Side-chain replacements in a nanobody against a MORN repeat protein

The target was a MORN repeat protein from Schleiferia thermophila: MWVTKNAYRPKHPKFSIPKEPFKANELINNHLLYVSTKKFVNYDGSVVIGYMGFYSDGRMIIDNTWEKEMSQTLNERNSFNTASSIGYYTTNGNTIKMEYFLPGDGGRYETREGIIKKDTIILIEKIPQPLRKEIRSDTLVKSSYPLQDN

The starting nanobody, numbered sequentially along the chain, was: QVQLVESGGGLVQAGGSLRLSCAASGRTSSIIYMGWFRQAPGKERESVAAISADGGDTHYADSVKGRFTISRDNSKNTVYLQMNSLKPEDTAVYYCAAEVRPPYSPYDTDLYWGQGTQVTVSS

Predicted structure:
Amino acid sequence: MWVTKNAYRPKHPKFSIPKEPFKANELINNHLLYVSTKKFVNYDGSVVIGYMGFYSDGRMIIDNTWEKEMSQTLNERNSFNTASSIGYYTTNGNTIKMEYFLPGDGGRYETREGIIKKDTIILIEKIPQPLRKEIRSDTLVKSSYPLQDN
Amino acid sequence: QVQLVESGGGLVQAGGSLRLSCAASGRTSSIIYMGWFRQAPGKERESVAAISADGGDTHYADSVKGRFTISRDNSKNTVYLQMNSLKPEDTAVYYCAAEVRPPYSPYDTDLYWGQGTQVTVSS
Repeated sequence: MWVTKNAYRPKHPKFSIPKEPFKANELINNHLLYVSTKKFVNYDGSVVIGYMGFYSDGRMIIDNTWEKEMSQTLNERNSFNTASSIGYYTTNGNTIKMEYFLPGDGGRYETREGIIKKDTIILIEKIPQPLRKEIRSDTLVKSSYPLQDN
Repeated sequence: QVQLVESGGGLVQAGGSLRLSCAASGRTSSIIYMGWFRQAPGKERESVAAISADGGDTHYADSVKGRFTISRDNSKNTVYLQMNSLKPEDTAVYYCAAEVRPPYSPYDTDLYWGQGTQVTVSS
């Protein structure tokens, strides 16, 4: 595990997404961040908002922000080099598959699928969580915040 | 990190009652669900009951519905399992679990477990 200014990265990346040349997909905007339409409210009342960014070369970022700090966070942690978590994605028609690295607790890789609908990406939870018993659907909408090329 | 500590287990006669407690510490503001699982000797761990962070969503296994009640005390980051009308089949180690949102993704969760507390129901 190694550290950038704002984030940890795996020292020896083990992403499983294929090495095949990336196929560009016009349904995905590669210049703007996608921001969650739902707010995640913690026990103490604090509010977290999630966001993602997708590059034309198949790289992606995923991160979150405290709601009170959203403008600052989305302008500071908006690139592959500055986001807390990074990964790779592929698409097939309107389906998107993502694999990203979560740095906490020694790090782990996660996969996620979603459906692209116009300016929206609808995330699908594929495996029910042990405590909830039901599958959730979360959404992100294209915003005015830029995805930076770093 | 979240740490979970169970208490309240013990030996009780069939038809009796016990109340389990689970105290959470650490990054408790990021907990979104807490619940109870149990594991009897030679069996797989199974879900018993769960409650959401805001208390508005509860779930129970069919085998305990009507007999067990999960509740929370938000001021103490503690959940309780009130177990009434206990049967020998309820004998197991009971584990507290917490589902937590990690700081790097609101879309993913981590699951934390307590050490377990033994409940033994004699006939």

All structures and binding effects described here were computed rather than measured.

Round 1 replaced Y with W at position 107 in CDR3. Predicted engagement of the target intensified. The tyrosine had sat among target F40, M52, I62, L123 and L140, hydrogen bonding to the backbone of G50. Tryptophan kept those hydrophobic neighbours and a backbone hydrogen bond to target R112, gave up the G50 bond, reached Y51 and hydrogen bonded to D138. The larger ring probably filled this mostly nonpolar pocket better. The variant became the working design.

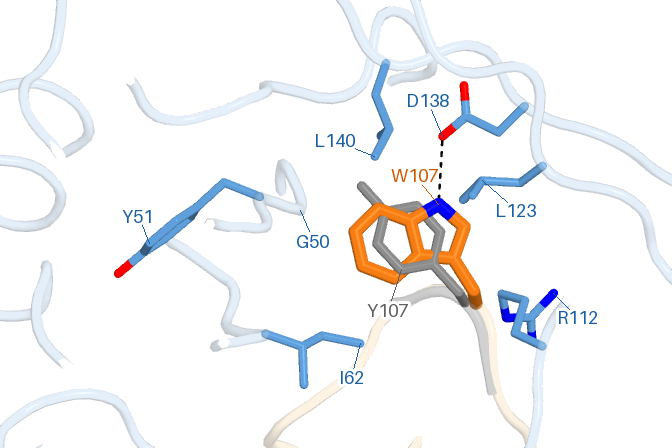
Y to W at position 107, with the old side chain gray, the new one orange and target residues including Y51, I62 and D138 blue. Only one of the repeated predictions is pictured each time, with dashes for its possible hydrogen bonds; the discussion ignores those that don't recur across predictions.

Round 2 changed D to S at position 108 in CDR3, and predicted binding was flat against the working design. Aspartate had contacted target Y100 and L102 and formed a salt bridge with R112, but lay close to the negative E110. Serine traded all this for a hydrogen bond to target E110. Relief from repulsion may have offset the lost attractions. Aspartate stayed.

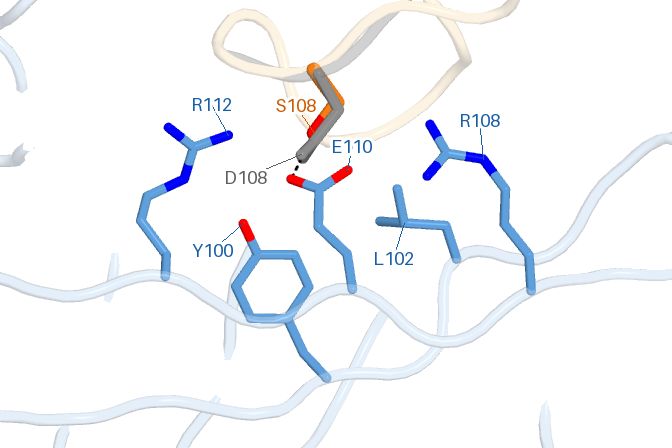
D to S at position 108, beside target Y100, E110 and R112.

Round 3 combined P to G at position 106 with D to P at position 108, both in CDR3. The pair seemed very unfavorable to predicted binding and was dropped. Binder P106 had rested on target F40, G50 and N64, while D108 had bonded to target Y100 and R112. The variant could not be placed reliably on the target. Loosening the backbone on one side of binder W107 and constraining it on the other may have distorted the loop, though neither replacement could be singled out.

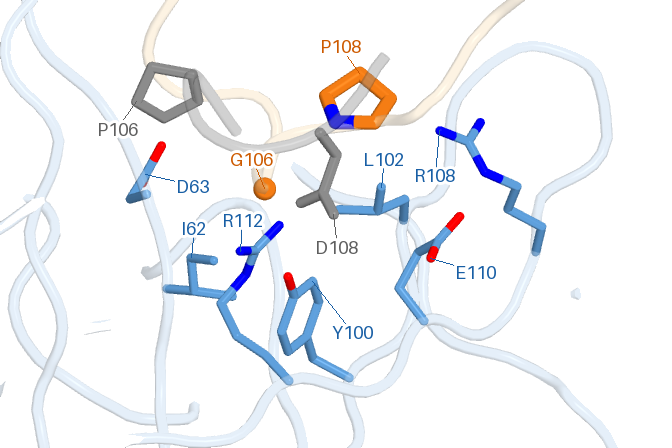
P to G at position 106 and D to P at position 108, overlaid on the earlier design's pose near target I62, Y100 and R112.

Round 4 changed A to D at position 97, at the base of CDR3. Modelled engagement persisted essentially unchanged. Alanine had touched target L131, whereas aspartate formed a salt bridge with R132. Nearby packing shifted, with binder Y33 and F37 losing target L131 and binder S47 and H59 picking it up. The charge pair may only have compensated for that rearrangement, and alanine was retained.

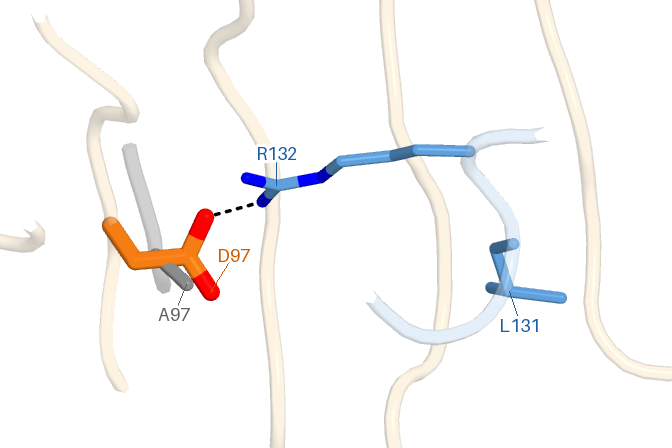
A to D at position 97, beside target L131 and R132.

Round 5 paired M to L at position 34 in CDR1 with D to Y at position 108 in CDR3: predicted binding was far down against the working design. Methionine had only grazed target L131, while aspartate had sat against target Y100, L102 and R112. No trustworthy bound arrangement emerged. Crowding by the bulky tyrosine was a plausible cause, but its effect was not separated from the leucine's. Both were discarded.

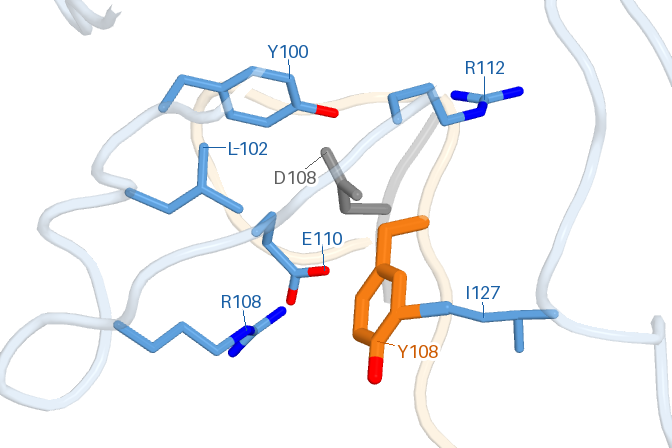
D to Y at position 108, among target Y100, L102, E110 and R112.

Round 6 changed A to V at position 50 in CDR2, which appeared inconsequential for computed binding. Both side chains lay against target L131, and the extra methyl groups found no new partner. The working design kept alanine.

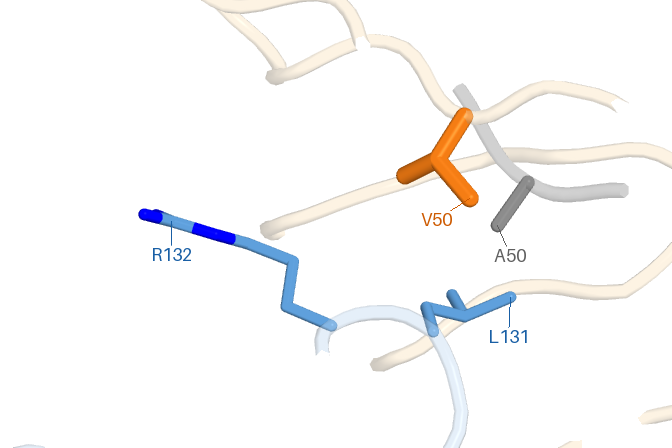
A to V at position 50, near target L131 and R132.

Round 7 changed L to M at position 111 in CDR3. Predicted engagement held steady. Leucine had leaned on target P130, and methionine touched the adjacent L131 instead. Binder E99 lost its hydrogen bond to the target L131 backbone but gained contact with Q129. This looked like an even exchange of nonpolar contacts on one loop, and leucine stayed.

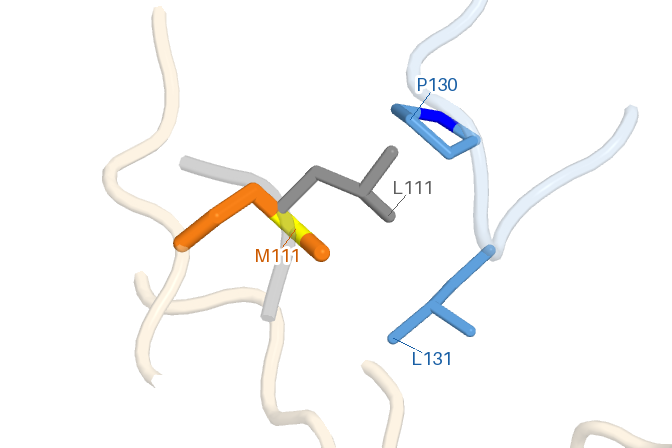
L to M at position 111, beside target P130 and L131.

Round 8 changed D to E at position 110 in CDR3, leaving modelled binding level with the working design. Either acid formed a salt bridge with target R108 while sitting near the like-charged target D105. The longer side chain apparently left that balance intact, and it was not adopted.

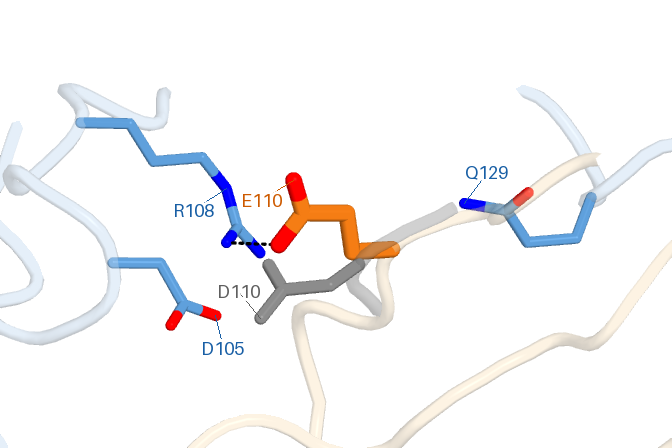
D to E at position 110, with target D105, R108 and Q129.

Round 9 changed W to I at position 107 in CDR3, which seemed unfavorable to predicted binding. Isoleucine touched target R112, L123 and D138, but lost tryptophan's contacts with F40, G50, Y51, M52, I62 and L140, along with the hydrogen bonds. Hydrophobic character alone was apparently insufficient for a pocket suited to a broad ring. Tryptophan remained.

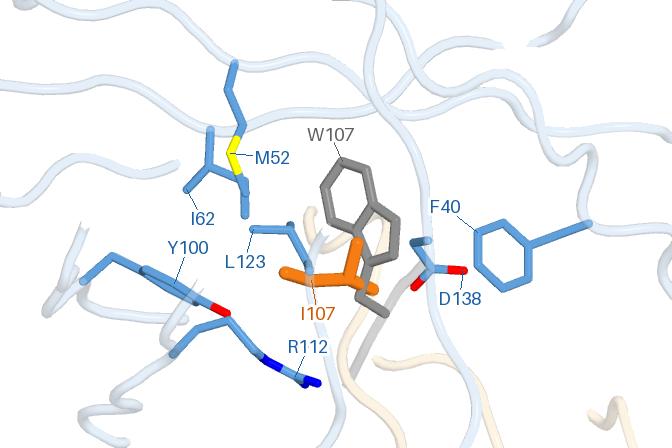
W to I at position 107, among target F40, M52, I62 and L123.

Round 10 combined S to I at position 29 in CDR1 with D to V at position 54 in CDR2. Computed engagement strengthened. Serine had shared a backbone hydrogen bond with target Y43, and aspartate had lacked a stable partner. That bond disappeared, but isoleucine lay along target N42, Y43 and D44, and valine joined it at N42 and Y43. Covering the target tyrosine with nonpolar side chains probably helped, although the share of each was unknown. Both entered the working design.

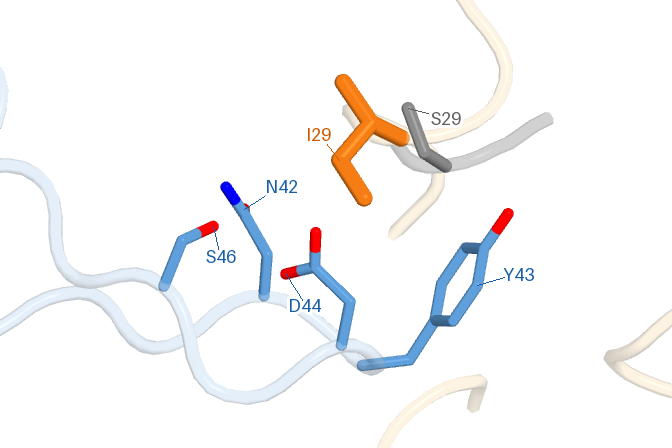
S to I at position 29, beside target N42, Y43 and D44.

Round 11 changed S to D at position 105 in CDR3: predicted binding fell far below that of the working design. Serine had touched target L102. Aspartate kept that contact, reached I62, hydrogen bonded to Y100 and formed a salt bridge with R112, while binder I29 and V54 lost their packing against target Y43. The new local contacts did not explain the drop. Partly burying a charge near the binder's own D108 may have cost more than the bonds returned. Serine was kept.

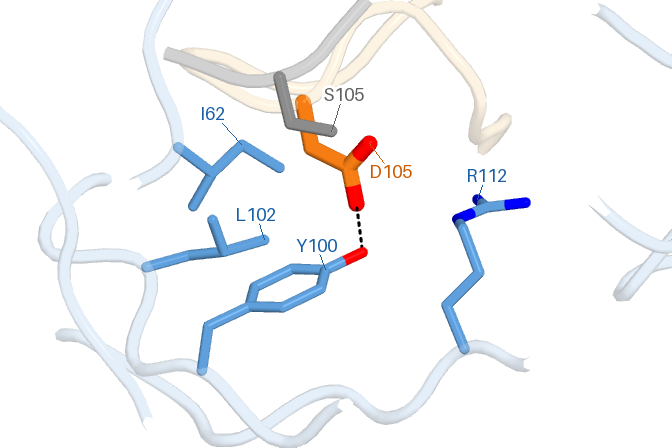
S to D at position 105, among target I62, Y100, L102 and R112.

Round 12 changed Y to S at position 104 in CDR3, which appeared favorable to modelled binding. Tyrosine had contacted target Y8, S84 and P103, with a hydrogen bond to Y8. Serine retained S84 and hydrogen bonded to target S85, and binder P103 now met target P103. A small polar side chain may have let the loop settle more comfortably against the target's serines. The replacement was carried forward.

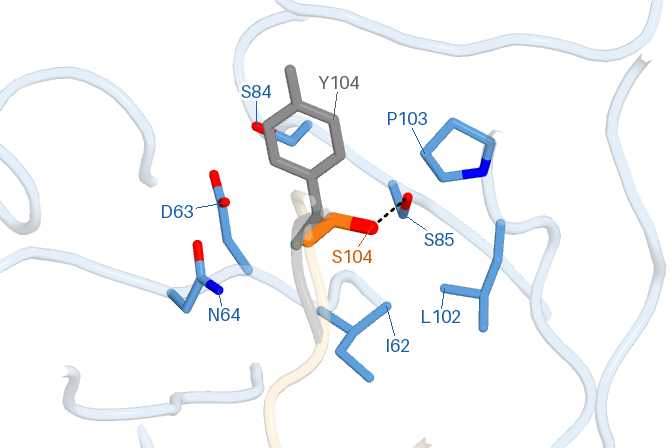
Y to S at position 104, near target S84, S85 and P103.

Round 13 paired A to G at position 50 in CDR2 with P to T at position 103 in CDR3. Predicted engagement waned. Glycine lost alanine's contact with target L131, and threonine exchanged the packing against target P103 for a backbone hydrogen bond to N64. Binder F37 also came away from target P130. Reduced nonpolar contact or added flexibility at either site could have been responsible, and neither replacement was kept.

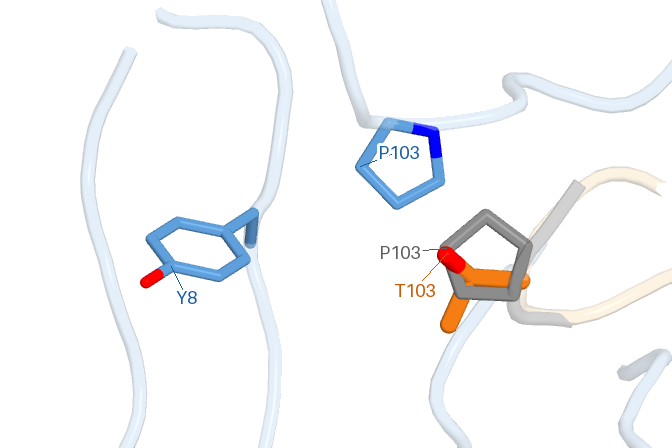
P to T at binder position 103, beside target Y8 and P103.

Round 14 combined S to G at position 104 with W to Y at position 107, both in CDR3: computed binding was down against the working design. Glycine lost target S84 and S85, forming a backbone hydrogen bond with D63 instead. Tyrosine preserved the bonds to target R112 and D138 but no longer touched S36, G50, Y51 or L140. A less completely filled pocket would agree with round 1, though glycine may also have contributed. The pair was set aside.

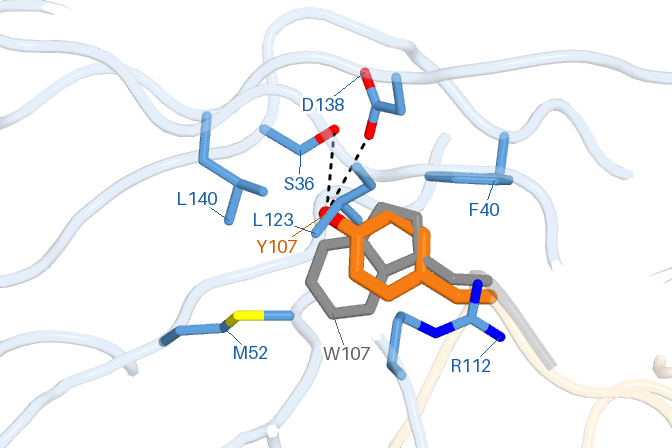
W to Y at position 107, among target F40, M52, D138 and L140.

Round 15 changed A to T at position 50 in CDR2, which seemed to make no real difference to predicted binding. Like alanine and valine, threonine rested against target L131, and its hydroxyl gained no bond to the target. Alanine stayed.

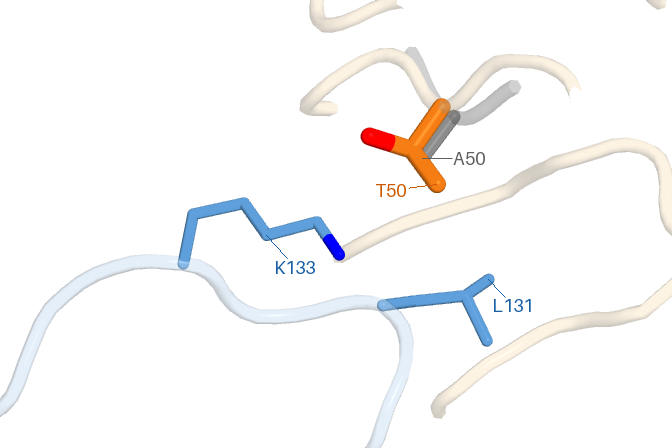
A to T at position 50, near target L131 and K133.

The best design carried S to I at position 29, D to V at position 54, Y to S at position 104 and Y to W at position 107. Its predicted binding was far better than that of the starting nanobody, with moderate confidence in the modelled interface. Its sequence was: QVQLVESGGGLVQAGGSLRLSCAASGRTISIIYMGWFRQAPGKERESVAAISAVGGDTHYADSVKGRFTISRDNSKNTVYLQMNSLKPEDTAVYYCAAEVRPPSSPWDTDLYWGQGTQVTVSS

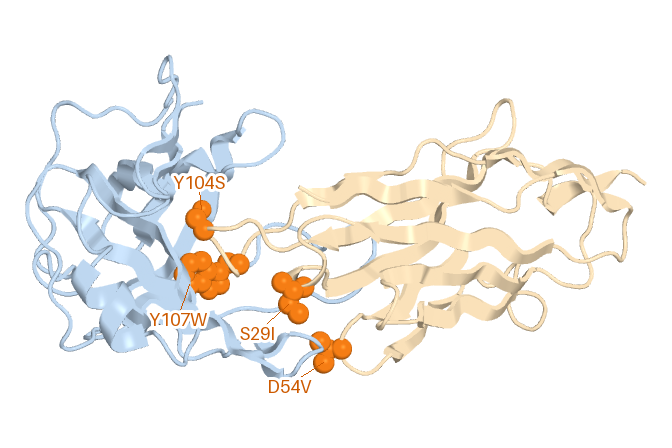
The whole final complex, with the target pale blue, the binder pale orange and the side chains that differ from the start as orange spheres.

Overall, the predictions favored a large aromatic at binder position 107, preferably tryptophan, in the pocket lined by target F40, M52, I62, L123 and L140. They also favored serine over tyrosine at position 104, next to target S84 and S85, and branched nonpolar residues at positions 29 and 54, tested only together, around target Y43. Facing target P130 and L131, position 50 accepted alanine, valine or threonine, and position 111 accepted leucine or methionine. Either acid served at position 110, opposite target R108.

Salt bridges were a poor guide, since adding one at position 97 or removing one at position 108 left predicted binding about the same. The predictions disfavored isoleucine at position 107 and, strongly, aspartate at position 105. On the less certain evidence of paired replacements, they also favored keeping the prolines at positions 103 and 106, and avoiding glycine at positions 50 and 104 and proline or tyrosine at position 108.